Designing a nanobody against the Dr hemagglutinin structural subunit

The target is the structural subunit of Dr hemagglutinin, an adhesin of Escherichia coli.

Target sequence: GFTPSGTTGTTKLTVTEECQVRVGDLTVAKTRGQLTDAAPIGPVTVQALGCDARQVALKADTDNFEQGKFFLISDNNRDKLYVNIRPTDNSAWTTDNGVFYKNDVGSWGGIIGIYVDGQQTNTPPGNYTLTLTGGYWAK

The site is a face of beta strands and adjoining loops, and the binder is a 116-residue nanobody.

Starting binder sequence: QLQLVESGGGLVQAGGSMRLSCAASGSIADYDMGWHRQAPGKQRELVAAIFFRSIWYDDSVKGRFTISRDNTKNTVYLQMNSLKVEDTAVYYCARTDLSETQRTYWGQGTQVTVSS

Here is the predicted structure of the unmutated complex.
Amino acid sequence: GFTPSGTTGTTKLTVTEECQVRVGDLTVAKTRGQLTDAAPIGPVTVQALGCDARQVALKADTDNFEQGKFFLISDNNRDKLYVNIRPTDNSAWTTDNGVFYKNDVGSWGGIIGIYVDGQQTNTPPGNYTLTLTGGYWAK
Amino acid sequence: QLQLVESGGGLVQAGGSMRLSCAASGSIADYDMGWHRQAPGKQRELVAAIFFRSIWYDDSVKGRFTISRDNTKNTVYLQMNSLKVEDTAVYYCARTDLSETQRTYWGQGTQVTVSS
Repeated sequence: GFTPSGTTGTTKLTVTEECQVRVGDLTVAKTRGQLTDAAPIGPVTVQALGCDARQVALKADTDNFEQGKFFLISDNNRDKLYVNIRPTDNSAWTTDNGVFYKNDVGSWGGIIGIYVDGQQTNTPPGNYTLTLTGGYWAK
Repeated sequence: QLQLVESGGGLVQAGGSMRLSCAASGSIADYDMGWHRQAPGKQRELVAAIFFRSIWYDDSVKGRFTISRDNTKNTVYLQMNSLKVEDTAVYYCARTDLSETQRTYWGQGTQVTVSS
């Protein structure tokens, strides 16, 4: 039979997710008169690596989504600039409760355009921020 | 060290056309490539960008400018049609890496002057 006569060793393995979705920064200046309906604000670049079996997704911070709408929020949290988010290629994406996800699985690199949603030429001057976090969607 | 060299700038009459080229010393295929411009006394602004099959244009140039690239030559192009005096600027090529720390590499720029 087995008689213990030594020490114990432990094997540990850390398993990590391969899918990584990187989201580029965008800094742009617009005058309030440029904030007309559908006016482009700018491109957000997205690169998904190792996501062959995943649906690439972007999640807005809770401070950037409310009641079905995305918006940039002013630094003092008093003012909102409502926007639409859509790809500039022909890929199909869906929005669900602050998450914007690609309908097909697979790694993807491309541009998500940010556009003014509705006439907002009276927006108070200031710094407005939208934070999008890259990830993947599961049903 | 990545180097970007712009060429093709010069003087052109309003309504005319010009094609800019940006030769890269390394690969451009998997990178966000863009053209920016800076007019005297103004901030540098993004004019056009290409990343994989996605293209974006600033409203001021949409329909008049076309960005394209040749990945085998590591070259990005900007075809500028129907040029206006307000297109006068130094045009810069940029490559943005979306690795762990976003980094942008810039060319030295090429002057475009549009006369009335």

Numbering is sequential along each chain, not by an antibody scheme. Initially, the binder's CDR2 loop lies across target P40, G42, P43 and G109 to I111, CDR1 touches T45, and CDR3 reaches R22 to D25. Every structure and binding outcome here comes from computation, and nothing is measured. Each mutant is compared with its parent, the best design so far.

1. Q: Is L to F at position 98 a help, a hindrance or neither? A: Neither, by prediction, so the parent stays. This CDR3 residue keeps its backbone hydrogen bond to target R22 and its contact with T45, while trading packing against R22 and V46 for G24 and Q47.

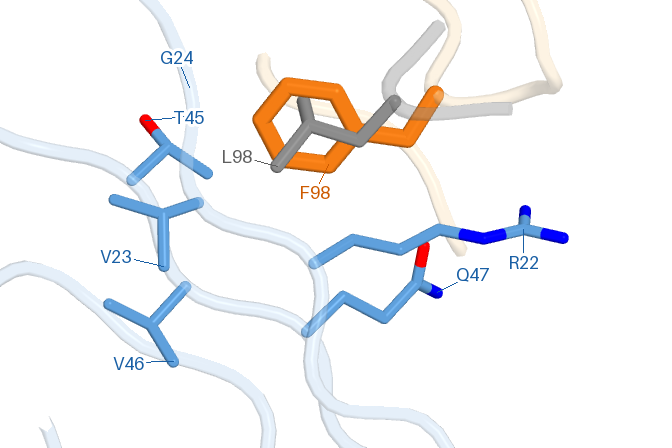
L to F at position 98, with the old side chain gray, the new one orange and target residues, including R22 and T45, blue. These views use one predicted model apiece and draw its polar contacts as dashes; the description keeps to bonds found in a majority of the models.

2. Q: Is the mutant with I to T at position 55 better, worse or the same? A: About the same in predicted binding, and it is not kept. This CDR2 residue hydrogen-bonds to target T88 through its backbone, which threonine does too.

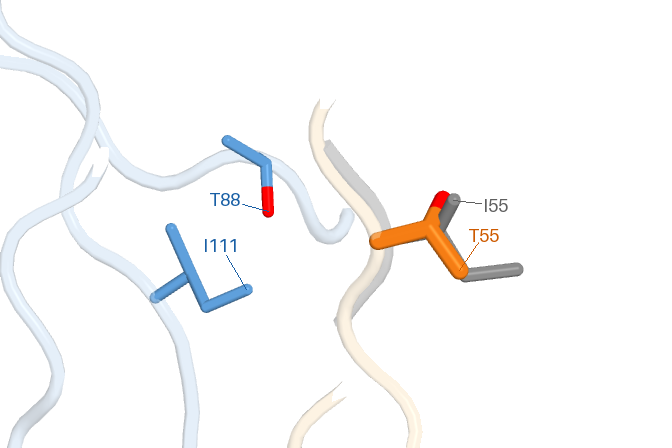
I to T at position 55, with target T88 and I111.

3. Q: Does F to Q at position 51 weaken the interaction? A: No, the modelled interaction is essentially unaffected, and the parent stays. The CDR2 ring rests against target T45, Q47 and G109 to I111. Glutamine loses I111 but hydrogen-bonds to T45, Q47 and the G110 backbone, which may offset the lost packing.

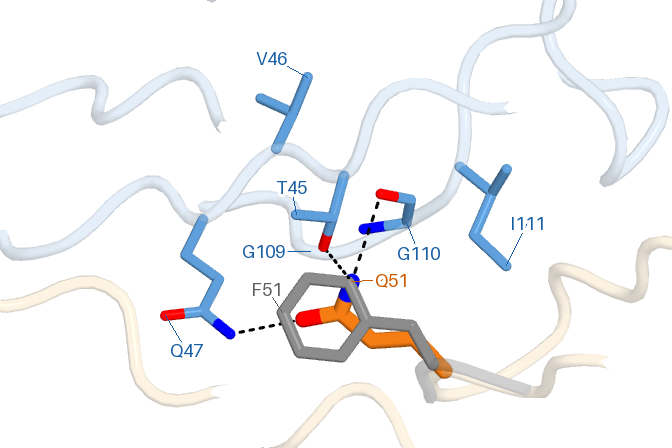
F to Q at position 51, with target T45, Q47 and G110.

4. Q: True or false: with S to Q at position 54, the binder falls behind its parent. A: True, it is predicted to bind far less well and is dropped. Serine sits against target G110 and I111 and hydrogen-bonds to the I111 backbone. The mutant cannot be placed reliably, perhaps because a longer side chain has no room.

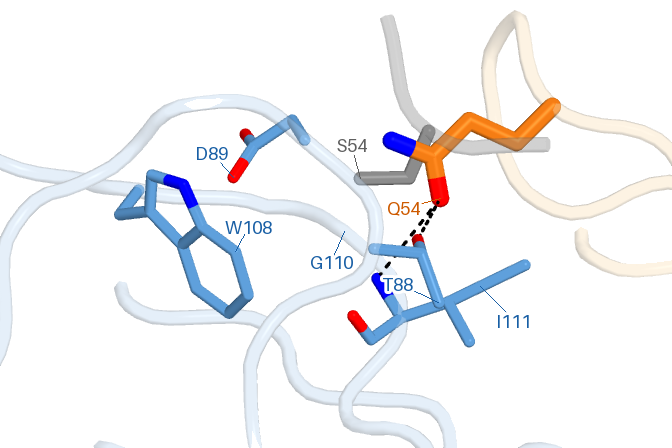
S to Q at position 54, with target T88, G110 and I111.

5. Q: What does Q to F at position 102 do to binding? A: It greatly impairs predicted binding, so glutamine stays. In CDR3, glutamine touches target G24 and D25 and hydrogen-bonds to the D25 backbone. A phenyl ring cannot make that bond, which may be why no dependable complex emerges.

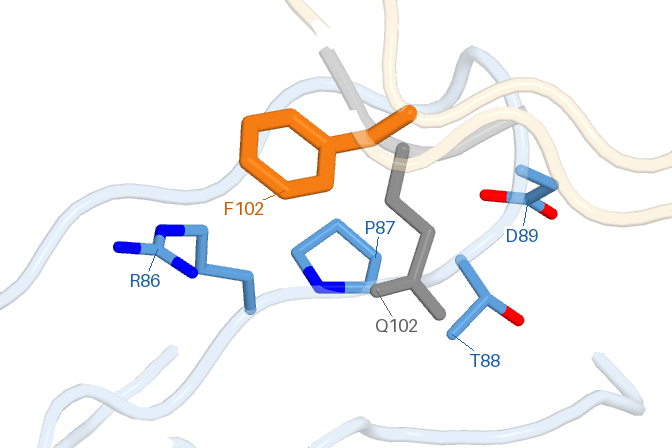
Q to F at position 102, with the old binder laid onto the new pose and target R86 to D89.

6. Q: Where does a mutant land with Y to S at position 31, D to E at 32 and M to L at 33? A: Probably below the parent in the prediction, so it is set aside. Of these CDR1 residues, only 32 steadily touches the target, at T45 before and after. Binder L98 loses packing against target R22 and V46, but no single swap can be blamed.

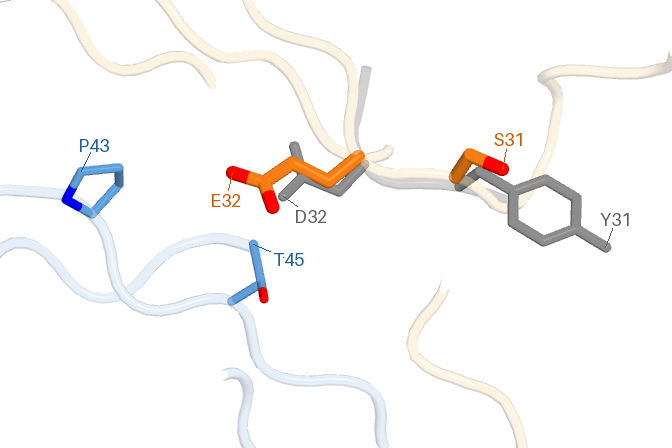
D to E at position 32 and Y to S at 31, with target P43 and T45.

7. Q: What is the verdict on D to A at position 32? A: A slight help to predicted binding, and this mutant becomes the parent. Aspartate lies against target T45, whereas alanine only grazes it. The contacts do not explain the gain, though shedding a negative charge might.

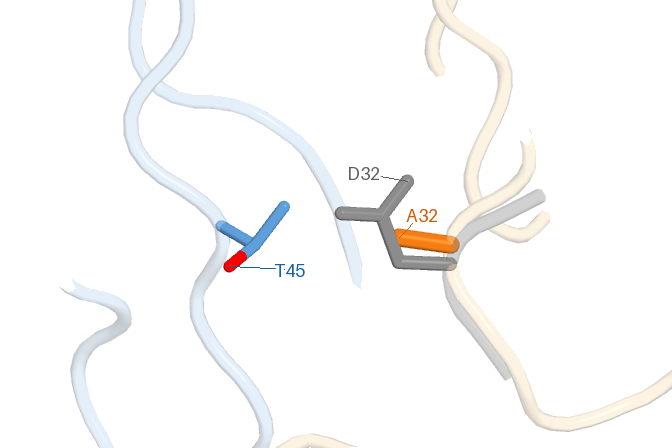
D to A at position 32, with target T45.

8. Q: Is F to G at position 52 better, worse or the same? A: About the same, as computed, so the parent stays. The ring's contact with target G109 mostly disappears. Binder D30 gains a backbone hydrogen bond to target Q47, but other contacts go, including binder D58's salt bridge to target K30.

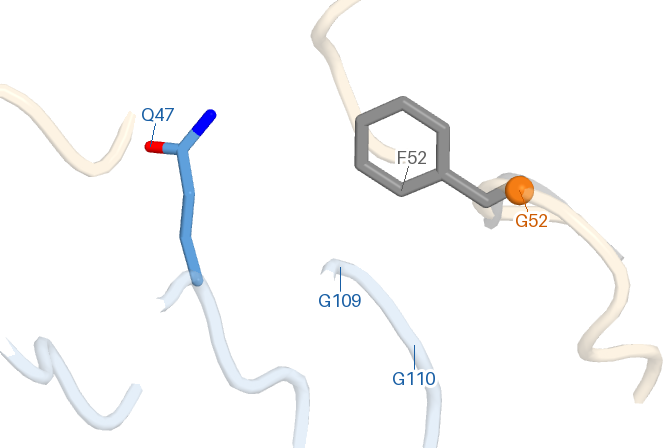
F to G at position 52, with target Q47, G109 and G110.

9. Q: Do A to N at position 32, R to K at 53 and E to D at 100 weaken the interaction? A: No, predicted binding hardly moves, and the set is not kept. Asparagine adds a hydrogen bond to target T45, residue 53 still only brushes target D89, and residue 100 makes no steady contact. Polar contacts lost elsewhere may cancel the new bond.

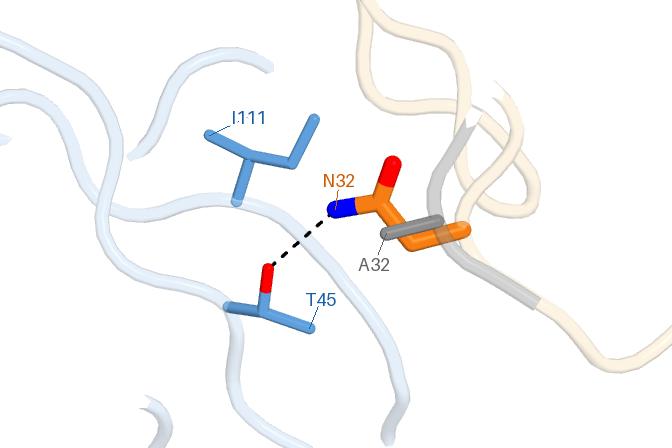
A to N at position 32, with target T45 and I111.

10. Q: True or false: F to Y at position 51, S to K at 54 and W to T at 56 leave the binder behind its parent. A: True, expected binding is far poorer, and the set is dropped. The original trio covers target P40, G42, P43, T45, Q47, G110 and I111. The mutant has no trustworthy pose, and the three effects cannot be separated here.

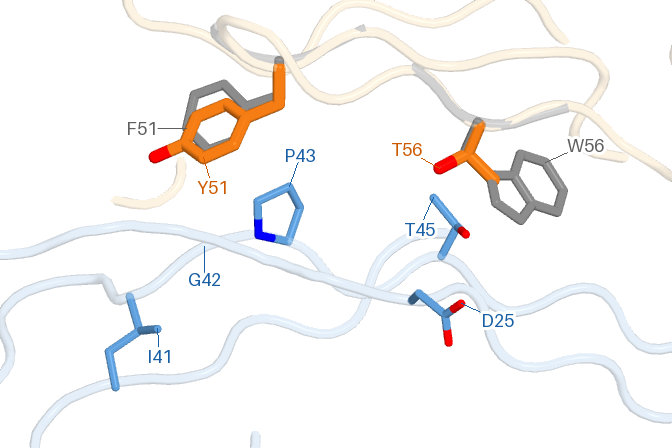
F to Y at position 51 and W to T at 56, with the old binder laid onto the new pose and target G42, P43 and T45.

11. Q: What does F to Y at position 51 do alone? A: It impairs modelled binding, so phenylalanine stays. Tyrosine packs similarly and hydrogen-bonds to target Q47, but binder I55 and Q102 lose hydrogen bonds to target T88 and V23. Since polar glutamine is tolerated here, the trouble may be tyrosine's extra length.

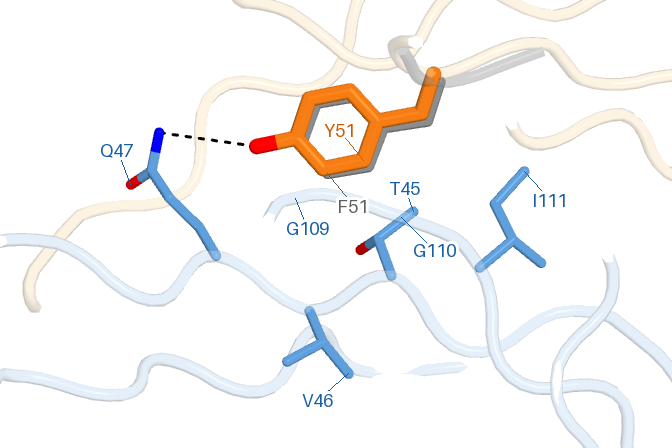
F to Y at position 51, with target T45, Q47 and I111.

12. Q: Where does a mutant land with D to N at position 30, A to N at 32 and R to K at 53? A: Slightly above the parent in predicted binding, and all three swaps carry forward. Binder N32 hydrogen-bonds to target T45, while binder N30 and K53 only skim the surface. Binder W56 also reaches target G113 and Y115. Mutant 9 shows these gains without improving, so contacts alone do not explain the result.

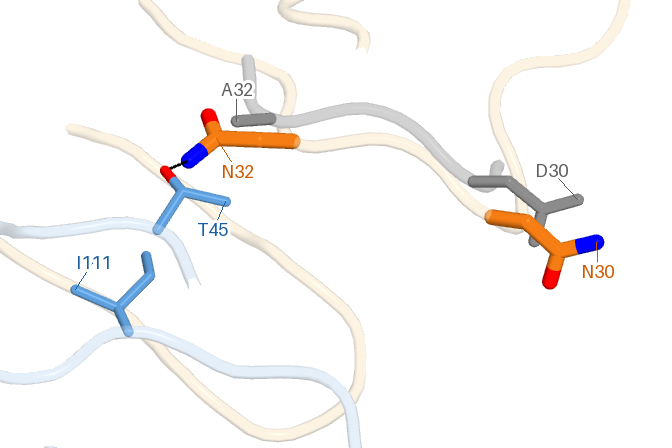
A to N at position 32 and D to N at 30, with target T45 and I111.

13. Q: Is W to F at position 56 a help, a hindrance or neither? A: A hindrance, by prediction, so tryptophan stays. It spans target P40, G42, P43, I111, G113 and Y115. The smaller ring keeps all but I111, suggesting that full coverage of this largely nonpolar patch matters.

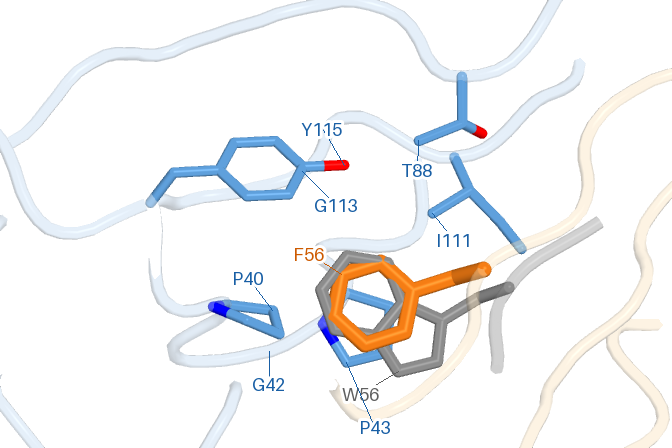
W to F at position 56, with target P43, I111 and Y115.

14. Q: Is I to E at position 55 better, worse or the same? A: Worse in computed binding, and it is dropped. The residue regains a backbone hydrogen bond to target T88, but binder L98 loses target V23 and V46. As threonine is tolerated, a negative charge near target D89 may be the cost.

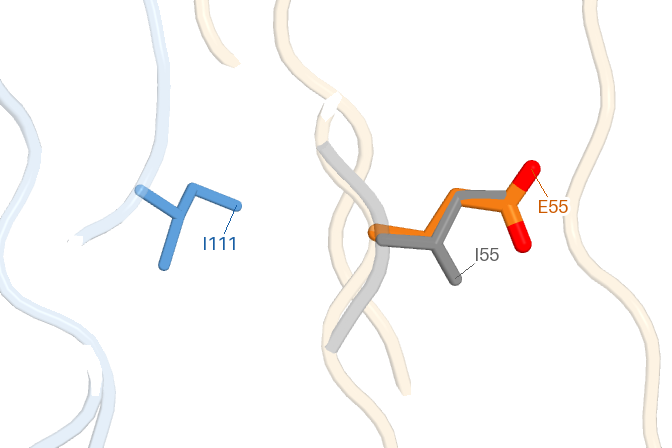
I to E at position 55, with target I111.

15. Q: Does W to L at position 56 weaken the interaction? A: Yes, the predicted interaction weakens greatly, and the parent stays. Leucine touches target P43, T88 and I111 but gives up P40, G42, G113 and Y115. Glycines leave the strand backbone exposed, which probably suits a broad, flat ring better than a branched chain.

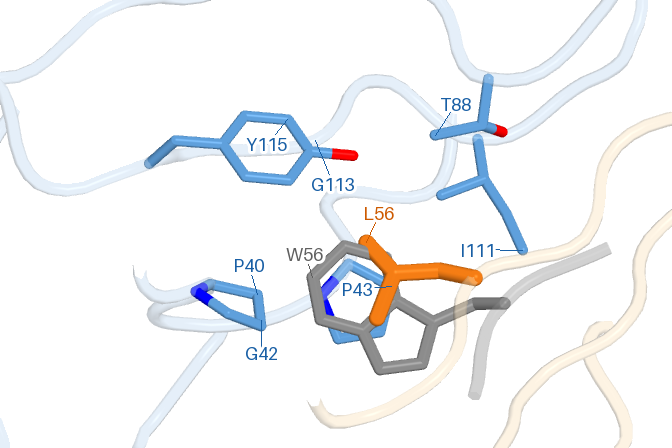
W to L at position 56, with target P40, P43, I111 and Y115.

16. Q: True or false: A to F at position 49, F to S at 51 and W to M at 56 leave the binder behind its parent. A: True, predicted binding falls sharply, and the set is dropped. Two rings that contact target I111 vanish, while bulk arrives where alanine only grazes it. No reliable pose results, and no swap is isolated.

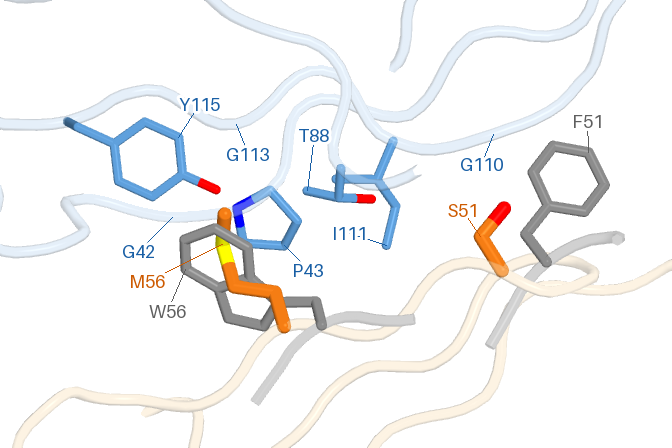
W to M at position 56 and F to S at 51, with the old binder laid onto the new pose and target P43, I111 and Y115.

17. Q: What does I to E at position 50 do to binding? A: It leaves expected binding about unchanged, and is not kept. Either residue scarcely reaches target I111, which may be why even a new charge matters little.

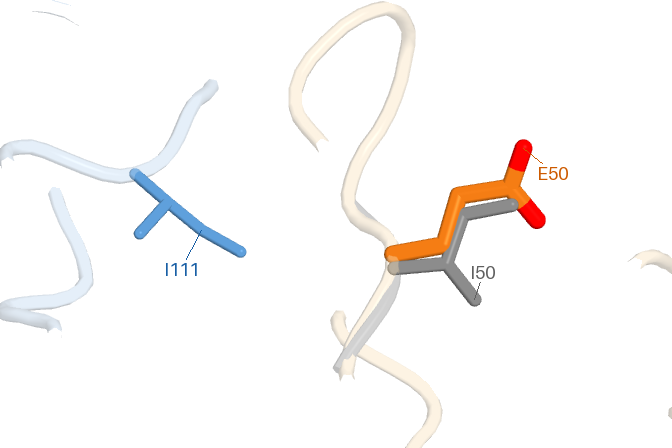
I to E at position 50, with target I111.

18. Q: Where does F to G at position 52 land relative to the present parent? A: Above it in predicted binding, and the swap is kept. Contact with target G109 fades, but binder N30 gains a backbone hydrogen bond to target Q47, and binder S54 now meets target T88. Removing the ring may let the loops settle closer. The same swap is neutral in mutant 8, so its value appears to depend on the surrounding sequence.

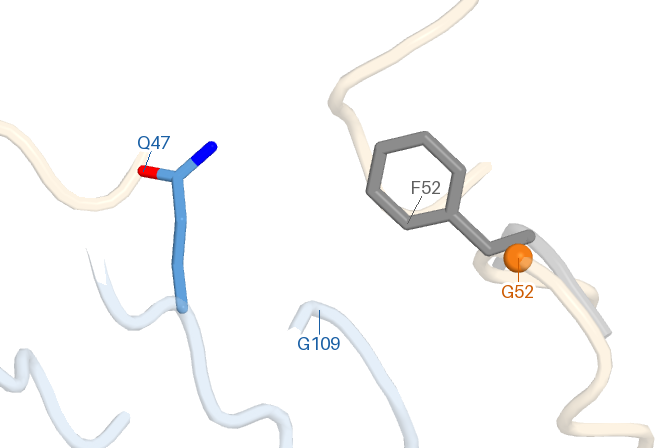
F to G at position 52, with target Q47 and G109.

The best design is mutant 18, predicted to bind far better than the start. It carries D to N at positions 30 and 32, F to G at 52 and R to K at 53.

Final binder sequence: QLQLVESGGGLVQAGGSMRLSCAASGSIANYNMGWHRQAPGKQRELVAAIFGKSIWYDDSVKGRFTISRDNTKNTVYLQMNSLKVEDTAVYYCARTDLSETQRTYWGQGTQVTVSS

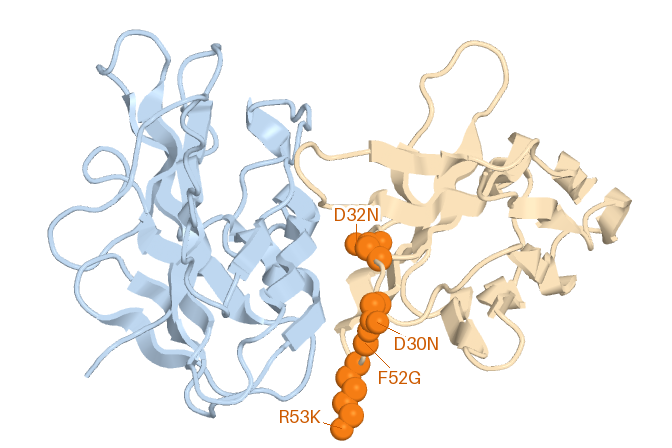
The final complex, with the target pale blue, the binder pale orange and side chains that differ from the start as orange spheres.

The predictions favor an interface centered on CDR2. Binder position 56 does best with tryptophan spread over the target's proline- and glycine-rich patch. Position 54 favors small serine, bonded to the backbone of target I111. Position 51 accepts phenylalanine or glutamine, and glycine at 52 helps once N30, N32 and K53 are present. In CDR1, the best design has neutral asparagines facing target Q47 and T45. In CDR3, position 98 takes leucine or phenylalanine, while 102 favors glutamine, bonded to the backbone of target D25.

The predictions argue against smaller side chains at binder position 56, a long one at 54, tyrosine at 51, glutamate at 55 and phenylalanine at 102. They also show that an added hydrogen bond need not improve a design, particularly when contacts are lost elsewhere.